User: Here is a nanobody and its target, the damage-inducible protein DinB from Alphaproteobacteria, possibly just one domain of it.

Target: MLLAADHVRLLARYNAWQNAQVMRAVDGVSLKLLTEDHGAFFGSILGTLNHILWADRLWLHRFGAKVATPEGSMEASTTLTPTGAAWSAERFATDGALRLWARDLHSIDLTGDLRWFSAVKGAEVSRPMALCVTHFFNHQTHHRGQVHAMLTRAGLPAPVTDLVFMPEEAQ

Starting nanobody: QVQLVESGGGLVQAEGSLRLSCLVSGDVDYIMMMGWYRQAPGKQREFVARILGSGIISYADSVRGRFTISKDNSKKTLYLQMGSLQPEDTAVYYCRLGNRDSYWGQGTQVTVSS

Predicted complex (target, then binder):
Amino acid sequence: MLLAADHVRLLARYNAWQNAQVMRAVDGVSLKLLTEDHGAFFGSILGTLNHILWADRLWLHRFGAKVATPEGSMEASTTLTPTGAAWSAERFATDGALRLWARDLHSIDLTGDLRWFSAVKGAEVSRPMALCVTHFFNHQTHHRGQVHAMLTRAGLPAPVTDLVFMPEEAQ
Amino acid sequence: QVQLVESGGGLVQAEGSLRLSCLVSGDVDYIMMMGWYRQAPGKQREFVARILGSGIISYADSVRGRFTISKDNSKKTLYLQMGSLQPEDTAVYYCRLGNRDSYWGQGTQVTVSS
């Protein structure tokens, strides 16, 4: 399960591009609408966005990025930030940290294992580093799909998701 | 400006022990990770152990329980304590410091005789 550092950089750009569209979609939207239960796995738009942010911070910390572990358990992750504006600010900062981590990443750093204590397993676990990084982006995309569905149902703008149409970065 | 210098390699009999050191010299802005890698003749360089900036330590399955990575920040030195050495541990061992500018040491030879 080999993963190149340039692929990680591409996925970090895609993540930021997706989140920027979500930030615009939820800008100025009432807290009532953002917290309304739409029957999604984590209930609401904000709840799902908070869970992604919580998990991203946890994984980035494990990867050695300059990100503190998130407060609270996975079960409380849906309330990590209290408003869409707070979520947007914290998501933007986290995307910045992710991009810096990916920028400095070398492909050799994706070899070998990552070890951590898993609350789910109640034990230390060790998995290939490349698998963990793949899971990190897969998890984001999975739950962003749930957010996309809720945005569409709520009549809000939904992200353009096709990676092949992602704008080139100005360098 | 930043240099990594490994030491502590040598010839040892099977079941023996060695302690590798990696001295970091120069100014380092930040450290994303430090680690040990090894390369046996005719093989690719492989992961042995690392300490991430978060403090998380990981080992390759082949060395887990036999090797211990540690560092002494006051001496700017990374260590690899190698125990229960086997002939398959024979390799050149490299120290790595990862940030934007990837750094490697010159390597130190470890030879384990049967």

How does the starting design sit?

Advisor: Every structure and outcome here comes from a prediction model, with nothing measured. Numbering runs sequentially along each chain, without an antibody scheme.

In CDR1, Y30 hydrogen-bonds to target D104, and M32 rests against target W101, D104 and L105. CDR2 lies along target H61 to F63 and bonds to the backbone at T111, D113 and R115. CDR3 meets target R103, D104 and H106, and its R96 forms a salt bridge with target D109. Framework Y37 and W104 cover target I108.

User: What does N99S in CDR3 do?

Advisor: It is predicted to be neutral. Binder N99 bonds to target H106 through its backbone, whereas serine only grazes target D104. Binder Y30 also trades its bond to target D104 for one to the G64 backbone. The starting design remains the current lead.

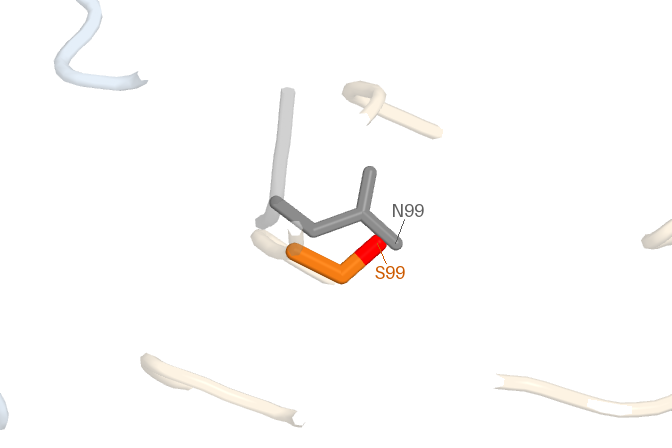
N99S, with no target residue near enough to draw; close-ups show old side chains in gray, new ones in orange and target residues in blue. Each close-up shows one of several predicted models, with close polar atoms joined by dashes; the text follows the consensus of the predictions, so the two can differ.

User: And N99K?

Advisor: This variant is predicted to be harmless, with no gain, and the current lead stays. Lysine also loses the bond to target H106 and just brushes D104. Since short and long replacements fare alike, this side chain probably contributes little.

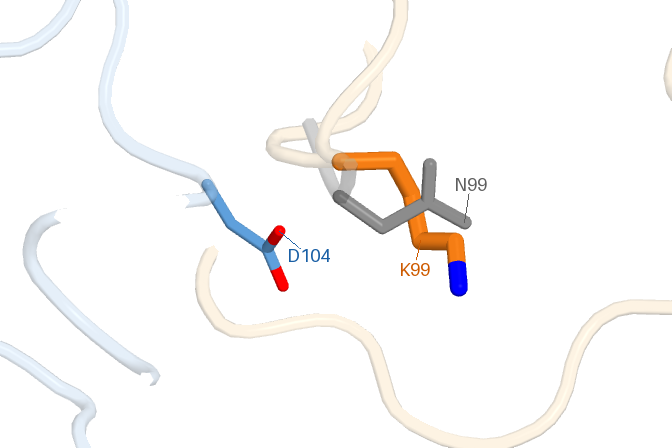
N99K beside target D104.

User: What about L52I with N99E?

Advisor: The pair is predicted to be strongly deleterious, and the model cannot place the variant reliably. In the current lead, binder L52 leans on target F63. Isoleucine's earlier branch may fit badly there, or glutamate may be repelled by target D104, but the effects cannot be separated.

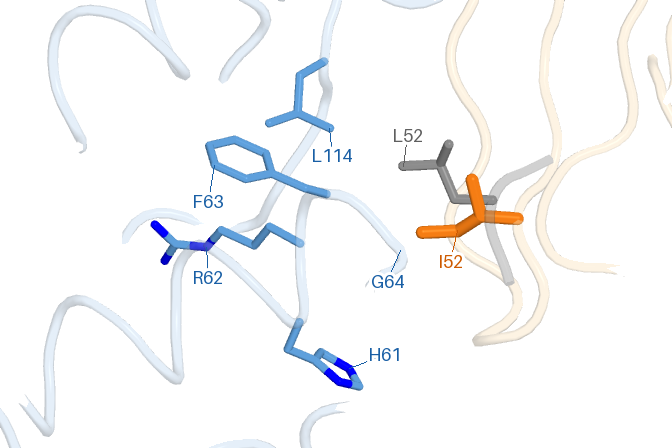
L52I, overlaid on the earlier design's pose, with target H61, R62, F63, G64 and L114.

User: How do M32I and G98R fare together?

Advisor: The variant is predicted to bind far more tightly and becomes the current lead, carrying both changes forward. Binder I32 keeps the contact with target W101 and exchanges D104 and L105 for G64. Where binder G98 has no steady partner, arginine bonds to the target's W101 backbone, lies along L105 and forms a salt bridge with D109. Binder Y30 shifts from target D104 to the G64 and A65 backbone. Arginine's reach and charge seem well suited here, though this comparison cannot divide the credit.

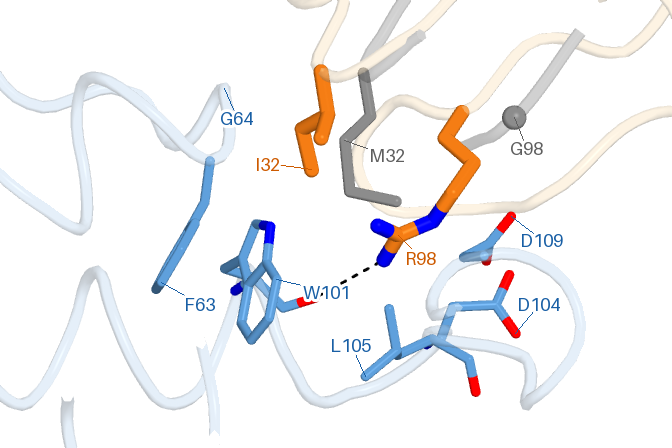
M32I and G98R among target F63, G64, W101, D104, L105 and D109.

User: What follows from I32L?

Advisor: It makes a much poorer predicted binder, with no dependable pose. Binder I32 fits against target G64 and W101. Leucine is the same size but branches farther out, so shape probably matters as well as hydrophobicity.

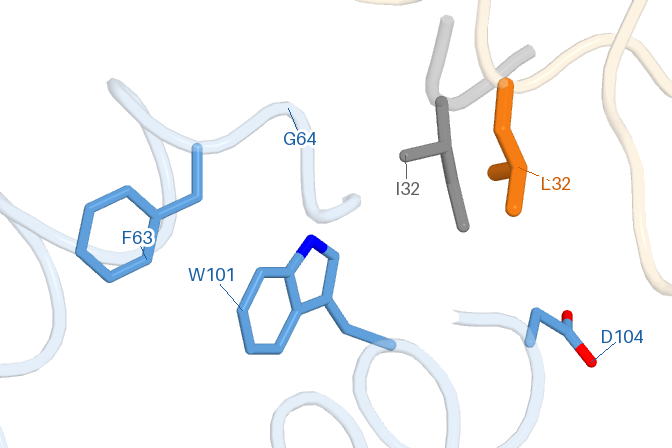
I32L near target F63, G64, W101 and D104.

User: And Y30T, also in CDR1?

Advisor: By the model, that variant is far less likely to bind, and its placement is uncertain. Binder Y30 bonds to the target backbone at G64 and A65 and lies against A65 and K66. Threonine keeps a hydroxyl but presumably lacks the reach and broad surface of the ring.

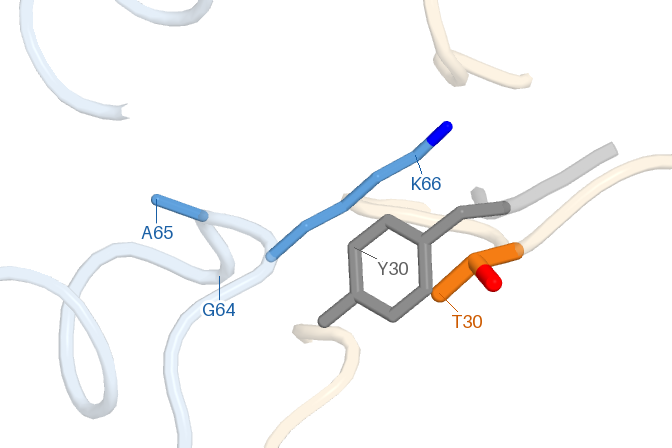
Y30T with target G64, A65 and K66.

User: What happens with L52Y in CDR2?

Advisor: It is predicted to be very harmful, and no convincing complex emerges. Binder L52 makes a nonpolar contact with target F63, where a larger ring with a polar tip may not fit.

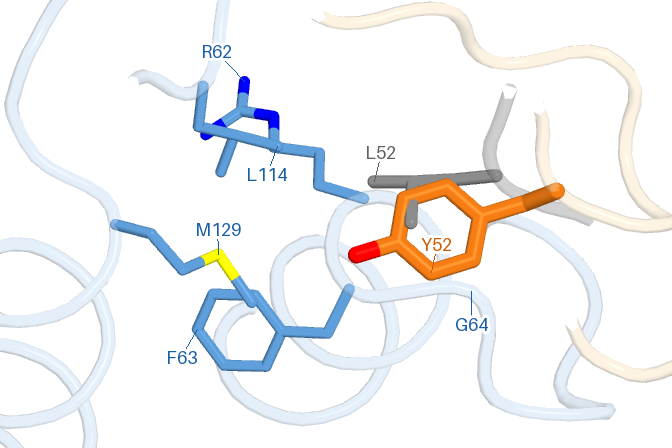
L52Y among target R62, F63, G64, L114 and M129.

User: How about I56E?

Advisor: The variant is predicted to bind far more weakly, with no trustworthy pose. Binder I56 sits against target R62 and L114. Glutamate might seem a natural partner for arginine, but the result suggests that this spot needs nonpolar contact, which arginine's carbon chain can also provide.

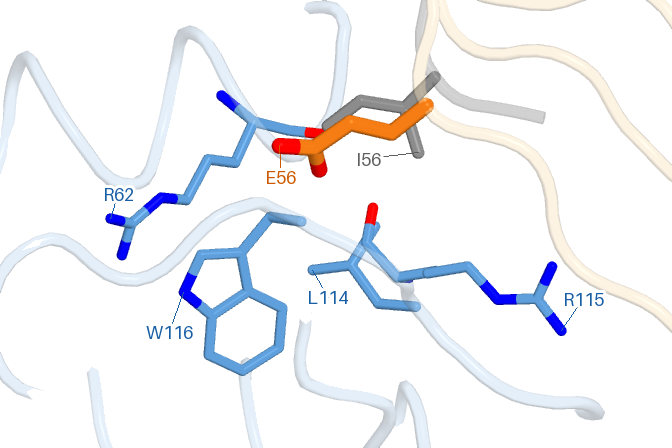
I56E with target R62, L114, R115 and W116.

User: And I56L?

Advisor: This change is predicted to be strongly beneficial and joins the current lead. Leucine keeps the contact with target R62 and meets W116 in place of L114. Its more distant branch probably brings nonpolar surface within reach of the tryptophan ring.

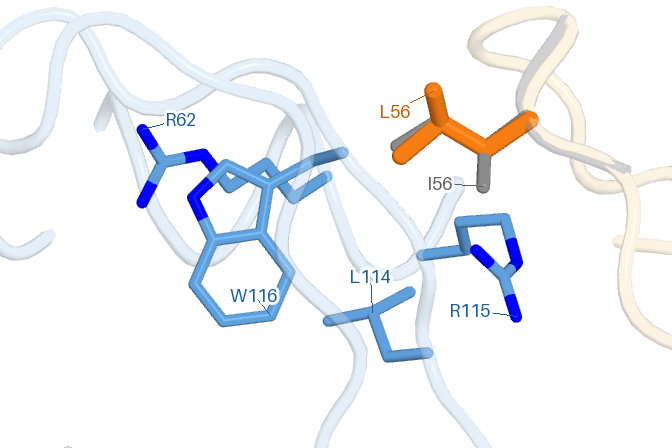
I56L with target R62, L114, R115 and W116.

User: What do G53Y and R100L do together?

Advisor: They give a poorer predicted binder, so neither is kept. Binder G53 scarcely reaches target G64, while tyrosine presses against it, and binder Y30 loses its side-on contact with target A65. Binder L100 retains arginine's backbone bond to target R103. Crowding beside Y30 is plausible, but either change could be responsible.

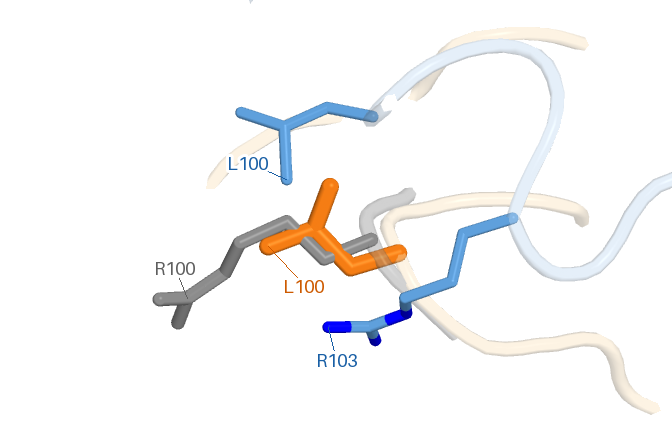
R100L beside target L100 and R103.

User: What about G53L alone?

Advisor: It is predicted to be severely deleterious, leaving the binding position unresolved. Binder G53 lies just off target G64. As with tyrosine, a bulky side chain may lack room, or the loop may need glycine's flexibility.

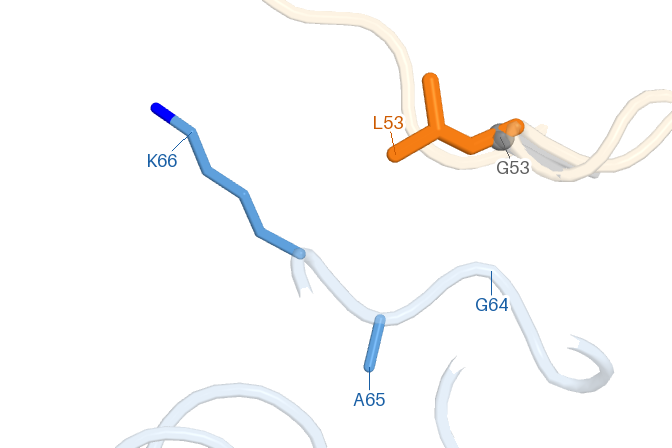
G53L near target G64, A65 and K66.

User: And R100G?

Advisor: This one is predicted to be helpful, and the variant becomes the current lead. Glycine keeps the backbone bond to target R103 and adds one to D104. Binder R98 gains a salt bridge with target D104, and binder S58 a hydrogen bond to D113. Removing a long positive side chain near target R103 may let CDR3 settle closer.

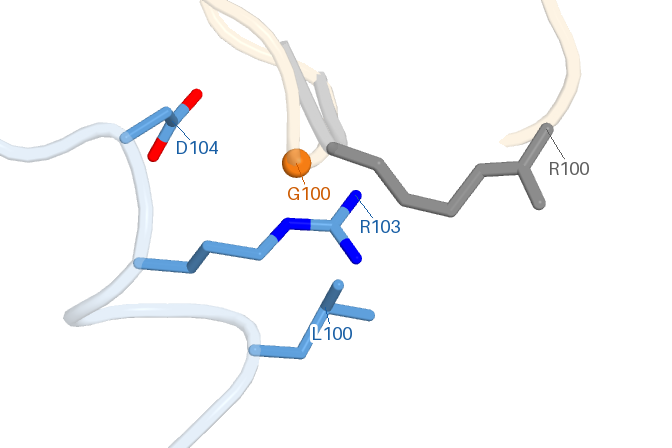
R100G with target L100, R103 and D104.

User: Then what does G100D do?

Advisor: The model makes it much less likely to bind and finds no reliable arrangement. Binder G100 holds target R103 and D104 through its backbone. Aspartate could pair with R103, but it may instead obstruct that close approach or repel D104.

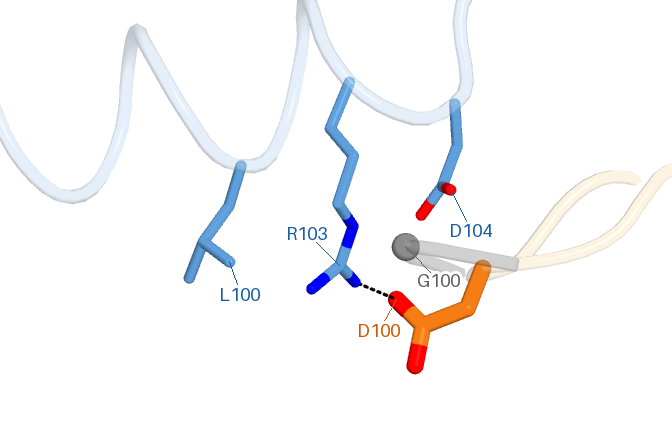
G100D with target L100, R103 and D104.

User: How does R98T fare?

Advisor: It is predicted to bind much more weakly. Threonine only skims target D109, losing arginine's salt bridges to D104 and D109, its bond to the W101 backbone and its contact with L105. Binder N99 and G100 also lose their bonds to target D104. This isolates R98 as important, apparently as an anchor for the loop.

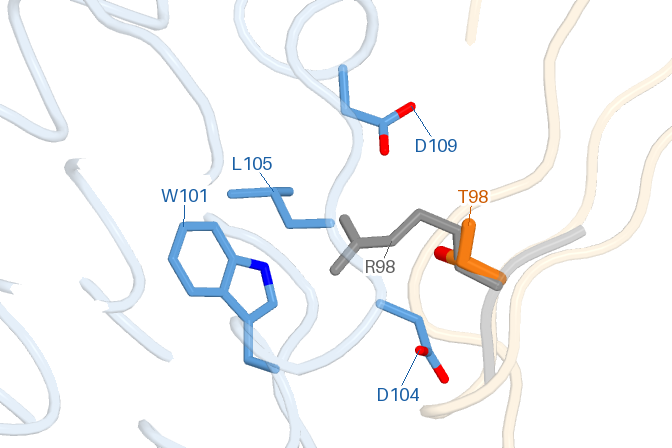
R98T among target W101, D104, L105 and D109.

User: What about S54F with S102Y?

Advisor: Together they are predicted to be highly harmful, and the pose becomes uncertain. Binder S54 nestles against target H61 and bonds to the R62 backbone, while binder S102 only brushes target D104 and H106. Phenylalanine removes a hydroxyl and adds bulk at a close contact, but tyrosine's part is unknown.

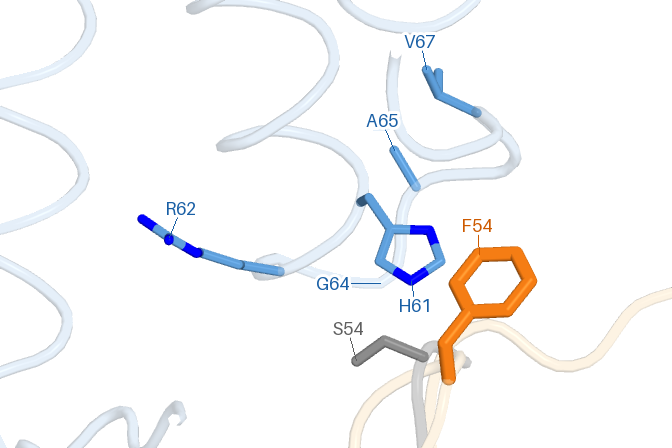
S54F near target H61, R62, G64, A65 and V67.

User: And Y30E with S58T?

Advisor: The result is a far poorer predicted binder that the model cannot dock with confidence. Glutamate removes binder Y30's ring from target G64 to K66, echoing Y30T. Threonine adds a methyl where binder S58 bonds closely to target D113. Either could contribute.

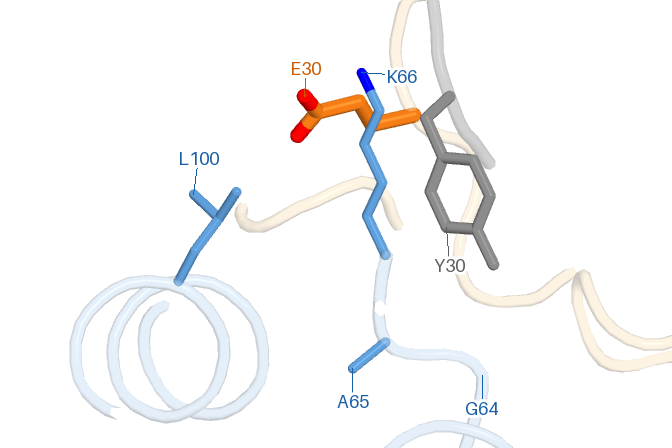
Y30E, overlaid on the earlier design's pose, with target G64, A65, K66 and L100.

User: Which design is best overall?

Advisor: The one carrying M32I, I56L, G98R and R100G. It is predicted to bind far more tightly than the start, with a confidently modelled interface.

Final nanobody: QVQLVESGGGLVQAEGSLRLSCLVSGDVDYIIMMGWYRQAPGKQREFVARILGSGLISYADSVRGRFTISKDNSKKTLYLQMGSLQPEDTAVYYCRLRNGDSYWGQGTQVTVSS

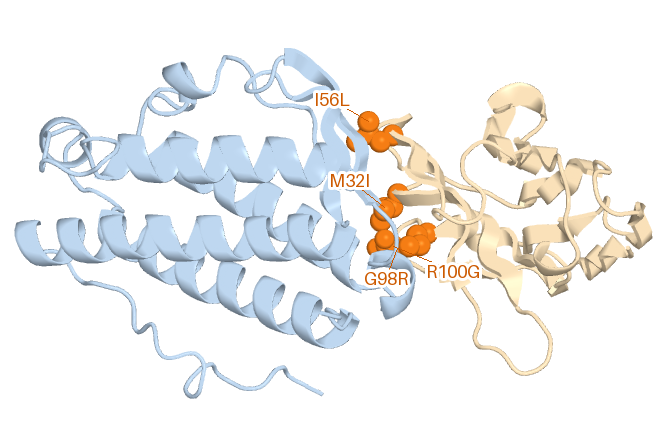
The whole final complex, with the target pale blue, the binder pale orange and side chains that differ from the start as orange spheres.

User: What does this target want from a binder?

Advisor: The predictions favor a long positive side chain at binder position 98, with arginine reaching target D104 and D109, and glycine at 100, whose backbone bonds to target R103 and D104. They favor tyrosine at binder 30 along target G64 to K66, and closely matched nonpolar shapes: isoleucine at 32 against target W101, leucine at 52 against F63, and leucine at 56 against R62 and W116.

Binder position 99 tolerates serine or lysine in the starting design. The serines at binder 54 and 58 seem worth keeping, though neither is changed alone. The predictions argue against bulk at binder 52 or 53, leucine at 32, short side chains at 30 or 98, and acids at 56 or 100, even with a target arginine nearby.